The starting design was an antibody Fv modelled against a largely helical face of the bacterial nitrogen fixation protein NifQ. Structures and outcomes alike were computed rather than measured, so every statement about binding rests on a prediction of interface quality.

Target sequence: MNTKKPYPYQQAYQQICELLLSYADKNEKSQALAHTIAHKSLLMNHLYEDMGLSSRQEMNTLMQEHFPRLAAQKPDNIRWKKYLYDTIGHVAPACDLCHDYDNCFDCRILQ

Starting design: VH: EVQLVQSGAEVKKPGSSVKVSCKASGYTFTDHHMHWVRQAPGQGLEWIGYINPRRDTTKYAQKFQGRVTLTSDKSTSTAYMELSSLRSEDTAVYYCARDTRVLSPLAVWGQGTTVTVSS VL: DIQMTQSPSSLSASVGDRVTITCRASEHVFFEVSWYQQKPGKVPKLLIYNAKYRAEGVPSRFSGSGSGTDFTLTISSLQPEDVATYYCQHELFEIWTFGQGTRLEIK

Structure prediction before any mutation:
Amino acid sequence: MNTKKPYPYQQAYQQICELLLSYADKNEKSQALAHTIAHKSLLMNHLYEDMGLSSRQEMNTLMQEHFPRLAAQKPDNIRWKKYLYDTIGHVAPACDLCHDYDNCFDCRILQ
Amino acid sequence: EVQLVQSGAEVKKPGSSVKVSCKASGYTFTDHHMHWVRQAPGQGLEWIGYINPRRDTTKYAQKFQGRVTLTSDKSTSTAYMELSSLRSEDTAVYYCARDTRVLSPLAVWGQGTTVTVSS
Amino acid sequence: DIQMTQSPSSLSASVGDRVTITCRASEHVFFEVSWYQQKPGKVPKLLIYNAKYRAEGVPSRFSGSGSGTDFTLTISSLQPEDVATYYCQHELFEIWTFGQGTRLEIK
């Protein structure tokens, strides 16, 4: 059988959500945002687009406000969706769909 | 203050089309999706679809695919829903509703537009 | 599309009662469930998002719980102004579906 397994959406969601929740402290709005980011990170467009934001700078500002300790750890030269997936050790669904795992760093969706 | 103001009630014959408007104010129109939801008399809420005004992209519920067209006019901050090939079961109150940019799904609702389809 | 099935379809309770309304999704929807209140003659109002977080200005007697396929809205002490129809709703992969509604009345 040459068919690949379905993408593990539940596992990816849970791991990203758990990561973000560990940085949300007791702030309810930051906790709610963790669920939303985990969901939108499974979609096919740029994360800031799927979040309803107009730019990567708005995404950076949102993350600095709600997850400042995580934002302080993220290198400046990596995009948020790429960083989240690298941190949990997964390939995003967009990369899994195209099966070009070697070029995920060049993927326009994750960049 | 965020407000969504919809066009007035419509009475239509079967087989015709209706176009409902939703004028937004109090926020940056292109920063949020605009959703359309309907409610037939005595019935529940039914999601129709959304438009992303920044990119002019749309998503429709399967039931309405092919009969509904969502558009927007950024210069007037107005969203439109057009439903074609009307039938009596399309009689409903039609709502526009704005999603929350990053959190809550549908926090702001228009007042509703009653569309009556009868011969 | 994912179906959302609410239980019960209607109920009648007394002021001060604890009221529980459930919603079951036909597929796993993680935490992507919201709850809305629609009072007679009014537009819907968001109560709960992401299964358990109250929207701005929602009284603390309203709470949400659940994940996956089973979700619950609870009113800890029913008040007269809570007469309404309550809807659950999912949003997953940019498709939205409402439950059929639960009509709540005061005895």

Residues are numbered sequentially along each chain, not by an antibody scheme. Light Phe30 and Phe31, in CDR-L1, together covered target Tyr9, Gln10, Tyr13 and His35. CDR-L2 lay against the target helix bearing Ala32 and His35, and CDR-L3 met it farther along, around His39. Heavy Val102 and Leu103, in CDR-H3, rested on a nonpolar patch around target Leu33, while heavy Arg55, in CDR-H2, formed a salt bridge with target Glu49.

The first candidate carried heavy Asp31Asn, at a CDR-H1 position that only grazed target Gly52. It was predicted to bind about as well as the starting design, which remained the current lead. The asparagine grazed the same glycine, suggesting that the charge on this peripheral residue mattered little in that pose.

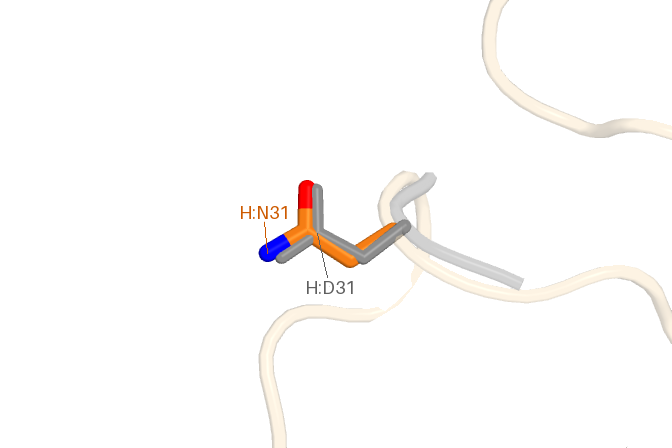
Heavy Asp31Asn is shown with the old side chain gray and the new one orange; target residues, blue in the close-ups, are too distant to appear here. In every panel, a dashed line is a polar contact in that particular model; the text follows the consensus of the predictions, so the two can differ.

The next candidate combined heavy Arg101Ser, heavy Ser104Thr and light Glu32Leu. Heavy Arg101 had lain against target Leu53 and paired with Glu58, heavy Ser104 had no steady partner, and light Glu32 had hydrogen-bonded to target Tyr13 while resting on His39. Predicted binding was essentially unchanged, and the changes were not kept. The new serine and threonine only brushed the target, and the leucine retained just the His39 contact. Light Glu91 lost its bonds to target His39 and Lys40, and the lysine paired with light Glu94 instead. Gains and losses may have cancelled.

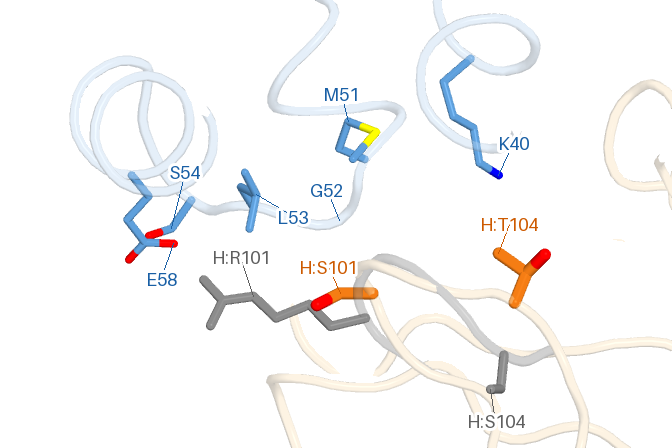
Heavy Arg101Ser and Ser104Thr are shown with target Lys40, Met51, Gly52, Leu53, Ser54 and Glu58.

Light Tyr49His altered a framework residue that had packed against target Ala32. This candidate was expected to be a far stronger binder and became the current lead. The histidine hardly reached Ala32, and light Asn50 lost its hydrogen bond to that residue's backbone. These losses do not explain the gain, although a smaller ring may have let the light chain settle more comfortably against the helix.

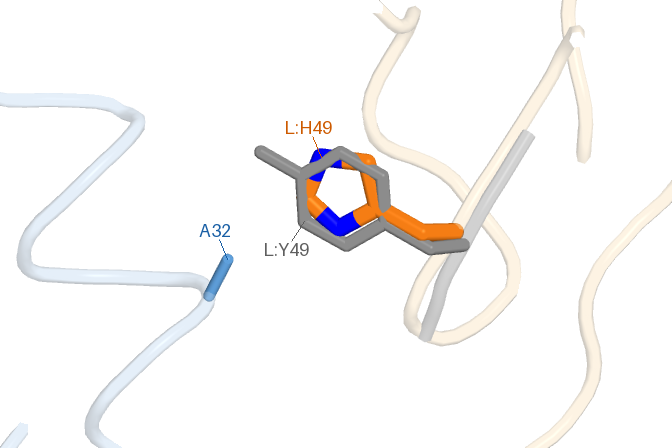
Light Tyr49His is shown beside target Ala32.

Light Glu91Asp shortened a CDR-L3 side chain that had made a hydrogen bond to target His39 and a salt bridge with Lys40. The candidate was predicted to bind better, and the change was carried forward with light His49. Aspartate gave up both interactions and merely brushed His39. Polar bonds must repay the cost of removing water and fixing a flexible side chain in place, and those of the glutamate may not have done so.

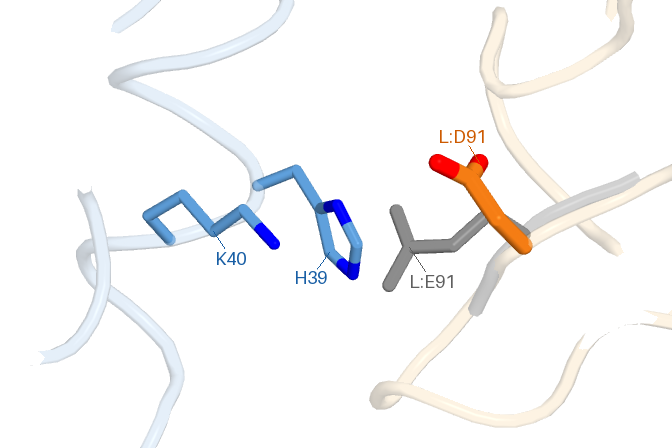
Light Glu91Asp is shown with target His39 and Lys40.

Light Asp91His then replaced that aspartate, with its faint contact to target His39. A weaker binder was expected, so aspartate stayed. Histidine touched His39 just as lightly, but contacts shifted elsewhere: heavy Val102, for example, left target Leu53 and gained a backbone hydrogen bond to Thr36. Since aspartate outperformed both glutamate and histidine, the site seemed to suit a short side chain, perhaps preferably an acidic one.

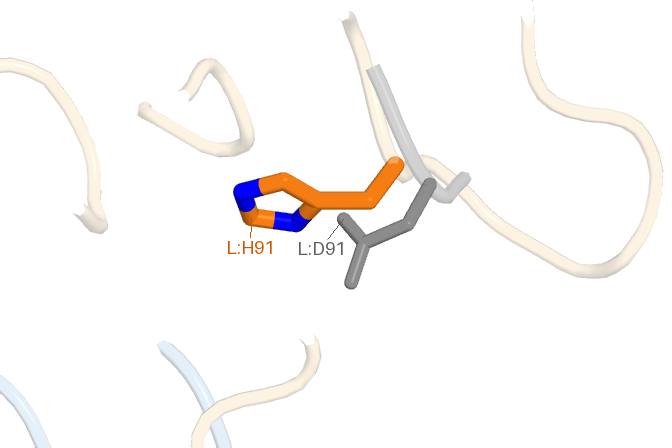
Light Asp91His is shown with no target residue near enough to draw.

Another candidate brought together heavy Arg54Val, light Asn50Asp and light Tyr53Trp. Heavy Arg54 had touched target Ser54. Light Asn50 had rested on target Ala32 and His35 and hydrogen-bonded to Thr36, while light Tyr53 had covered target Glu28, Gln31, Ala32 and His35. The combination was predicted to bind far worse and was dropped. It could not be placed reliably on the target, so its contacts were unknown. A new charge beside a bulkier ring may have disturbed the fit of CDR-L2, but no single change could be blamed.

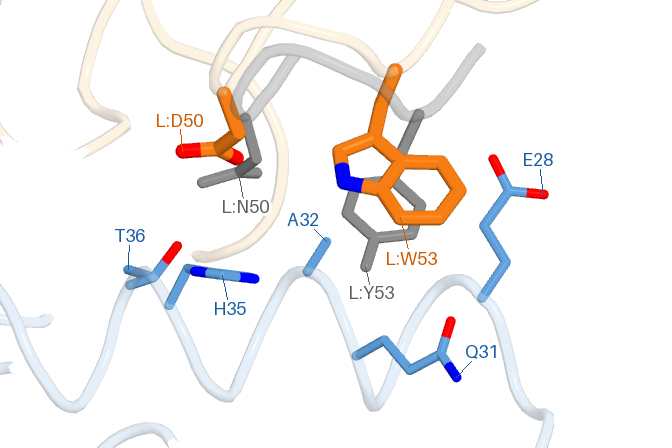
Light Tyr53Trp and Asn50Asp are shown with target Glu28, Gln31, Ala32, His35 and Thr36.

Light Glu32Asp trimmed the CDR-L1 glutamate that had hydrogen-bonded to target Tyr13 and leaned on His39. The result was expected to be a much weaker binder than the current lead. Aspartate bonded to His39 in place of Tyr13, and light Phe93 lost its packing against His39. Because the charge was preserved, the likely problem was geometry: the shorter acid took a different partner and may have unsettled its neighbours.

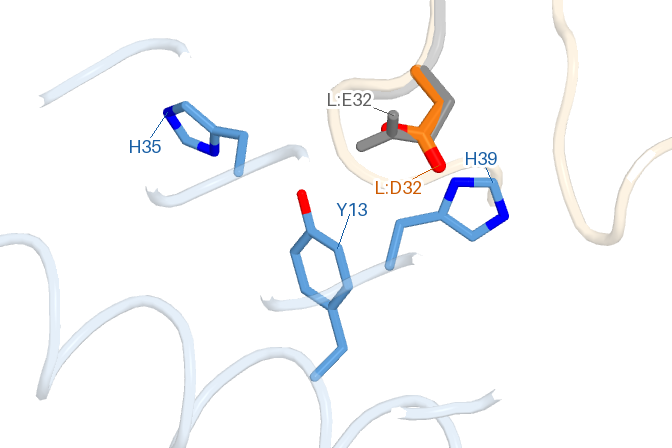
Light Glu32Asp is shown with target Tyr13, His35 and His39.

Light Phe30Tyr, Phe31Met and Glu94Pro were tested together. Light Phe30 had nestled among target Tyr9, Gln10, Tyr13 and Leu42, and light Phe31 against target Tyr13 and His35. Light Glu94 had touched target Leu43, close to the like charge of Asp50. Predicted binding fell sharply, and the current lead stood. No dependable model of the complex emerged. Altering the aromatic pair or constraining CDR-L3 with proline could each have been responsible.

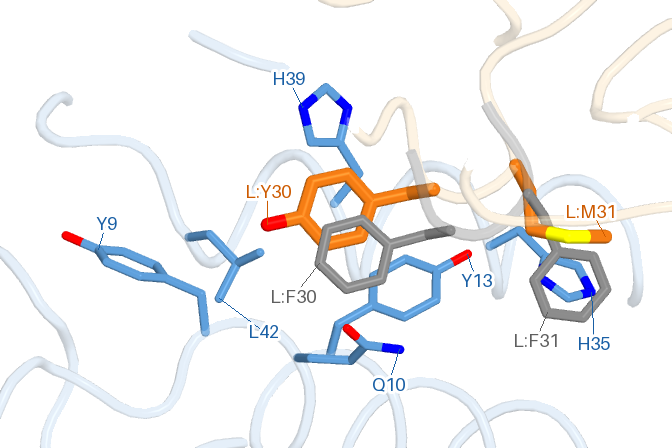
Light Phe30Tyr and Phe31Met are shown with target Tyr9, Gln10, Tyr13, His35, His39 and Leu42.

Light Phe30Ile changed only the ring that had sat among target Tyr9, Gln10, Tyr13 and Leu42. This candidate was predicted to bind worse and was set aside. Isoleucine touched target Tyr13 and His39 but lost the ring's other partners, and light Glu32 no longer bonded to Tyr13. Hydrophobicity alone was apparently insufficient, probably because a branched side chain could not span the surface covered by a flat ring.

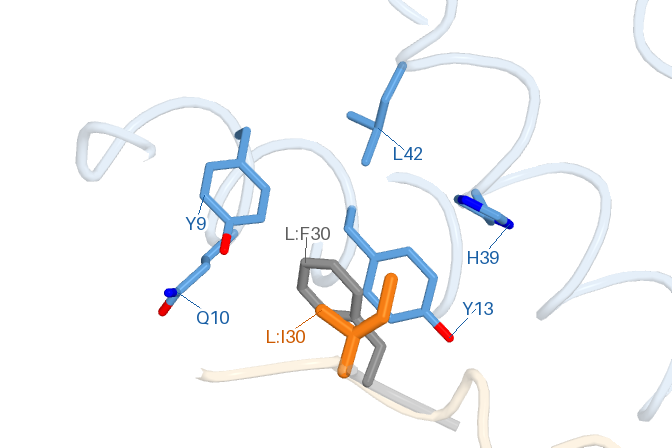
Light Phe30Ile is shown with target Tyr9, Gln10, Tyr13, His39 and Leu42.

Heavy Arg54Leu, light Tyr53Pro and light Leu92Asn made up the next candidate. The arginine had contacted target Ser54, the tyrosine had lain along the target helix from Glu28 to His35, and the leucine had grazed target His39. It was expected to be a far weaker binder and was not retained. Its position on the target was uncertain. Proline would remove the aromatic surface and restrict the CDR-L2 backbone, a plausible cause that could not be separated from the other changes.

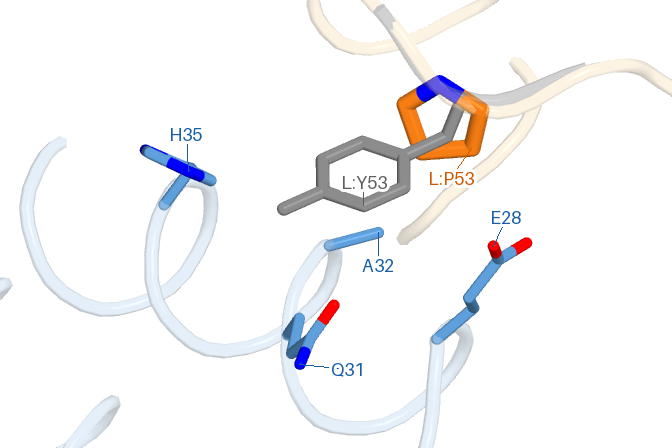
Light Tyr53Pro, laid onto the earlier design's pose, is shown with target Glu28, Gln31, Ala32 and His35.

Light Asn50Phe replaced the amide that had packed against target Ala32 and His35 and hydrogen-bonded to Thr36. The candidate was predicted to bind far worse, so asparagine stayed. Phenylalanine touched the same residues but could not form the hydrogen bond. Light Phe30 also lost target Leu42, and light Phe31 lost target Tyr13, suggesting that the added bulk had displaced the neighbouring loop.

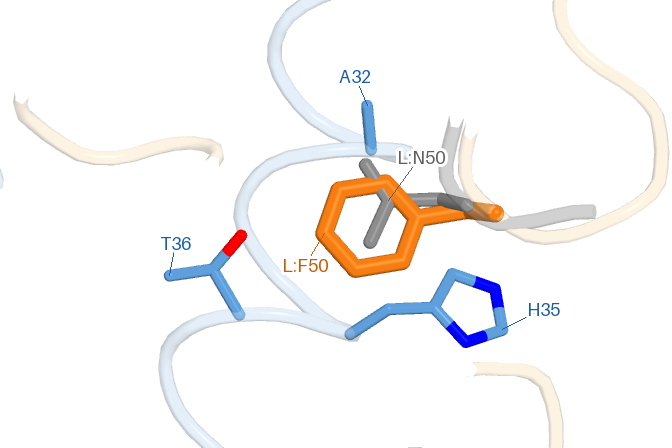
Light Asn50Phe is shown with target Ala32, His35 and Thr36.

Light Glu32Leu was next tried alone, replacing the glutamate that linked target Tyr13 and His39. Compared with the current lead, it was expected to be a weaker binder. Leucine kept the His39 packing without the Tyr13 bond, and light Asn50 lost its contacts with target Ala32 and Thr36. As with aspartate, losing the reach to Tyr13 seemed costly. The same leucine had been tolerated in the earlier combination, however, so its cost probably depended on the surrounding residues.

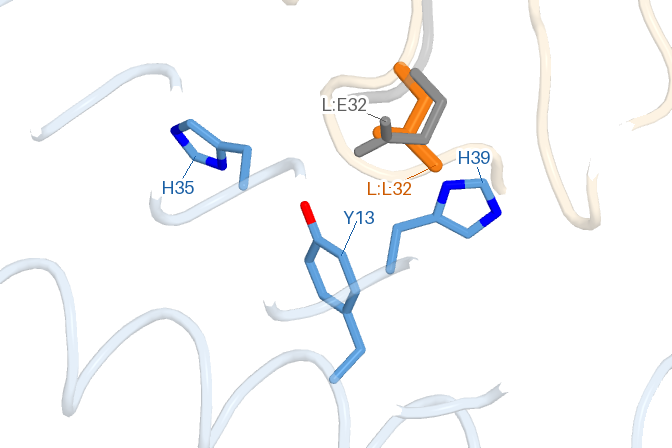
Light Glu32Leu is shown with target Tyr13, His35 and His39.

Heavy Leu103Met changed a CDR-H3 residue that had rested on target Leu33. The prediction was for about equal binding, and leucine was retained. Methionine reached target Ala32 and Thr36 as well as Leu33, while heavy Val102 lost its contact with target Met51. The flexible side chain appeared to redistribute the packing without improving it.

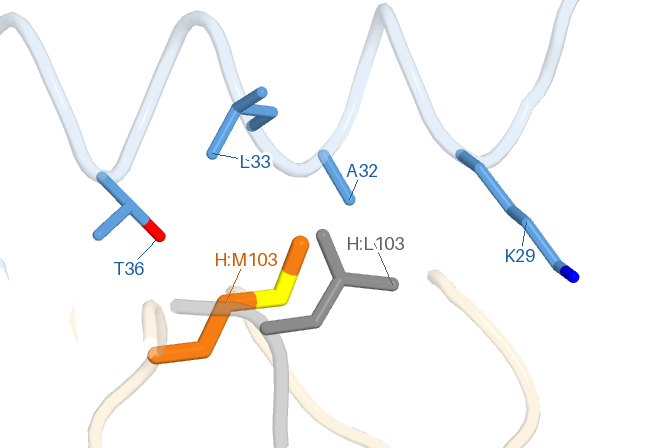
Heavy Leu103Met is shown with target Lys29, Ala32, Leu33 and Thr36.

Heavy Arg54Glu, heavy Val102Ala and light Tyr53Phe were then combined. The arginine had touched target Ser54, the valine had packed against target Leu33, Met51 and Leu53, and the tyrosine had covered target Glu28, Gln31, Ala32 and His35. This candidate was predicted to bind better and became the current lead. The glutamate only skimmed target Glu49, the alanine kept Met51, and the phenylalanine kept all its predecessor's partners except Glu28. Heavy Asp31 gained a hydrogen bond to target Ser54 and heavy Arg55 gained one to target Asn45, while heavy Arg101 lost its salt bridge with target Glu58. The heavy loops seemed to have reseated, though the benefit could not be assigned to any one change.

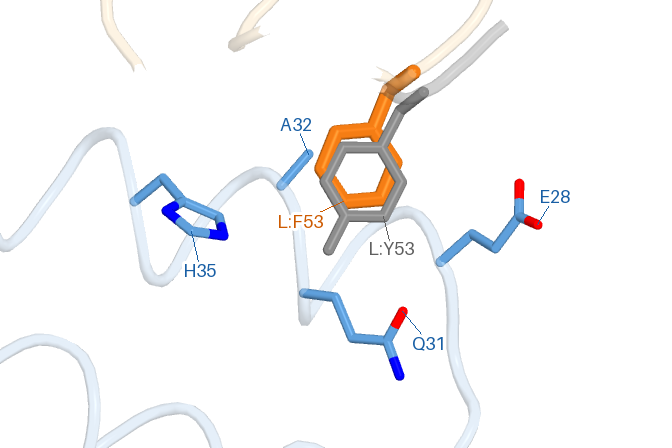
Light Tyr53Phe is shown with target Glu28, Gln31, Ala32 and His35.

Heavy Arg55Asn replaced the arginine that now hydrogen-bonded to target Asn45 and formed a salt bridge with Glu49. A far weaker binder was expected, and arginine stayed. Asparagine found no steady partner, and heavy Asp31 lost its packing against target Gly52. The short, neutral amide presumably lacked both the reach and the charge for this site.

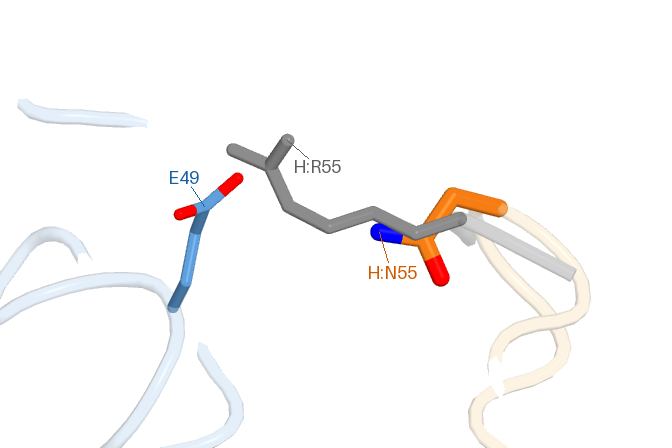
Heavy Arg55Asn is shown with target Glu49, with the old binder laid onto the new pose.

Heavy Arg101Asn was tested with light His28Ser and light Phe53Asn. The arginine had hydrogen-bonded to the backbone of target Asp50 and lain on Met51 and Gly52, near the like charge of Lys40. The histidine had touched target Gln10, and the phenylalanine target Gln31, Ala32 and His35. The candidate was predicted to bind far worse and was discarded. No trustworthy pose was obtained. Shrinking side chains across the interface may have removed too much contact surface, but their separate effects were unresolved.

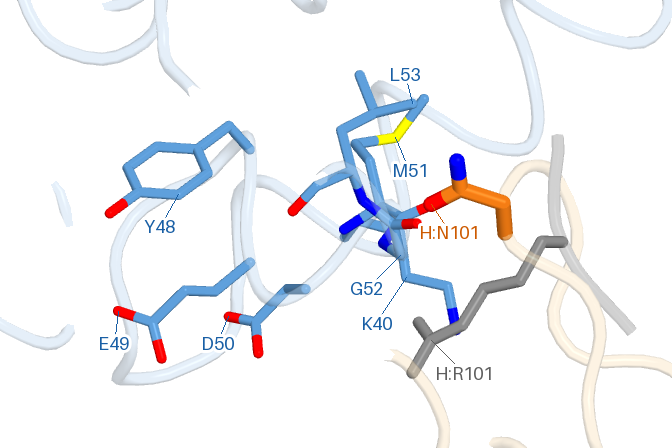
Heavy Arg101Asn, laid onto the earlier design's pose, is shown with target Lys40 and Tyr48 through Leu53.

The best design overall carried light Tyr49His, Tyr53Phe and Glu91Asp with heavy Arg54Glu and Val102Ala. Its interface was modelled with confidence, and it was expected to be a far stronger binder than the starting design.

Final design: VH: EVQLVQSGAEVKKPGSSVKVSCKASGYTFTDHHMHWVRQAPGQGLEWIGYINPERDTTKYAQKFQGRVTLTSDKSTSTAYMELSSLRSEDTAVYYCARDTRALSPLAVWGQGTTVTVSS VL: DIQMTQSPSSLSASVGDRVTITCRASEHVFFEVSWYQQKPGKVPKLLIHNAKFRAEGVPSRFSGSGSGTDFTLTISSLQPEDVATYYCQHDLFEIWTFGQGTRLEIK

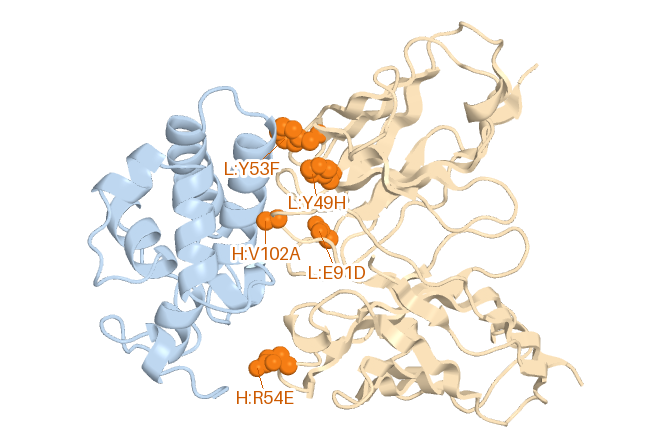
The final complex is shown with the target pale blue, the binder pale orange and the side chains that differ from the start as orange spheres.

For this target, the predictions favored aromatic rings against the helices: light Phe30, Phe31 and Phe93 around target Tyr9, Tyr13, His35 and Leu42, and phenylalanine or tyrosine at light 53 over target Gln31, Ala32 and His35. Of these, only light Phe30 was tested alone. They also favored long, charged side chains where polar partners lay within reach, namely light Glu32 at target Tyr13 and His39, and heavy Arg55 at target Asn45 and Glu49.

Elsewhere along the helix, the predictions preferred modest size, with histidine at light 49, asparagine at light 50 and aspartate at light 91, while heavy 31 and 103 tolerated conservative changes. They disfavored a bulky ring at light 50, a shorter residue at light 32 or heavy 55, and loss of the ring at light 30. Added contacts were a poor guide by themselves, since the changes kept at light 49 and 91 improved predicted binding while giving contacts up.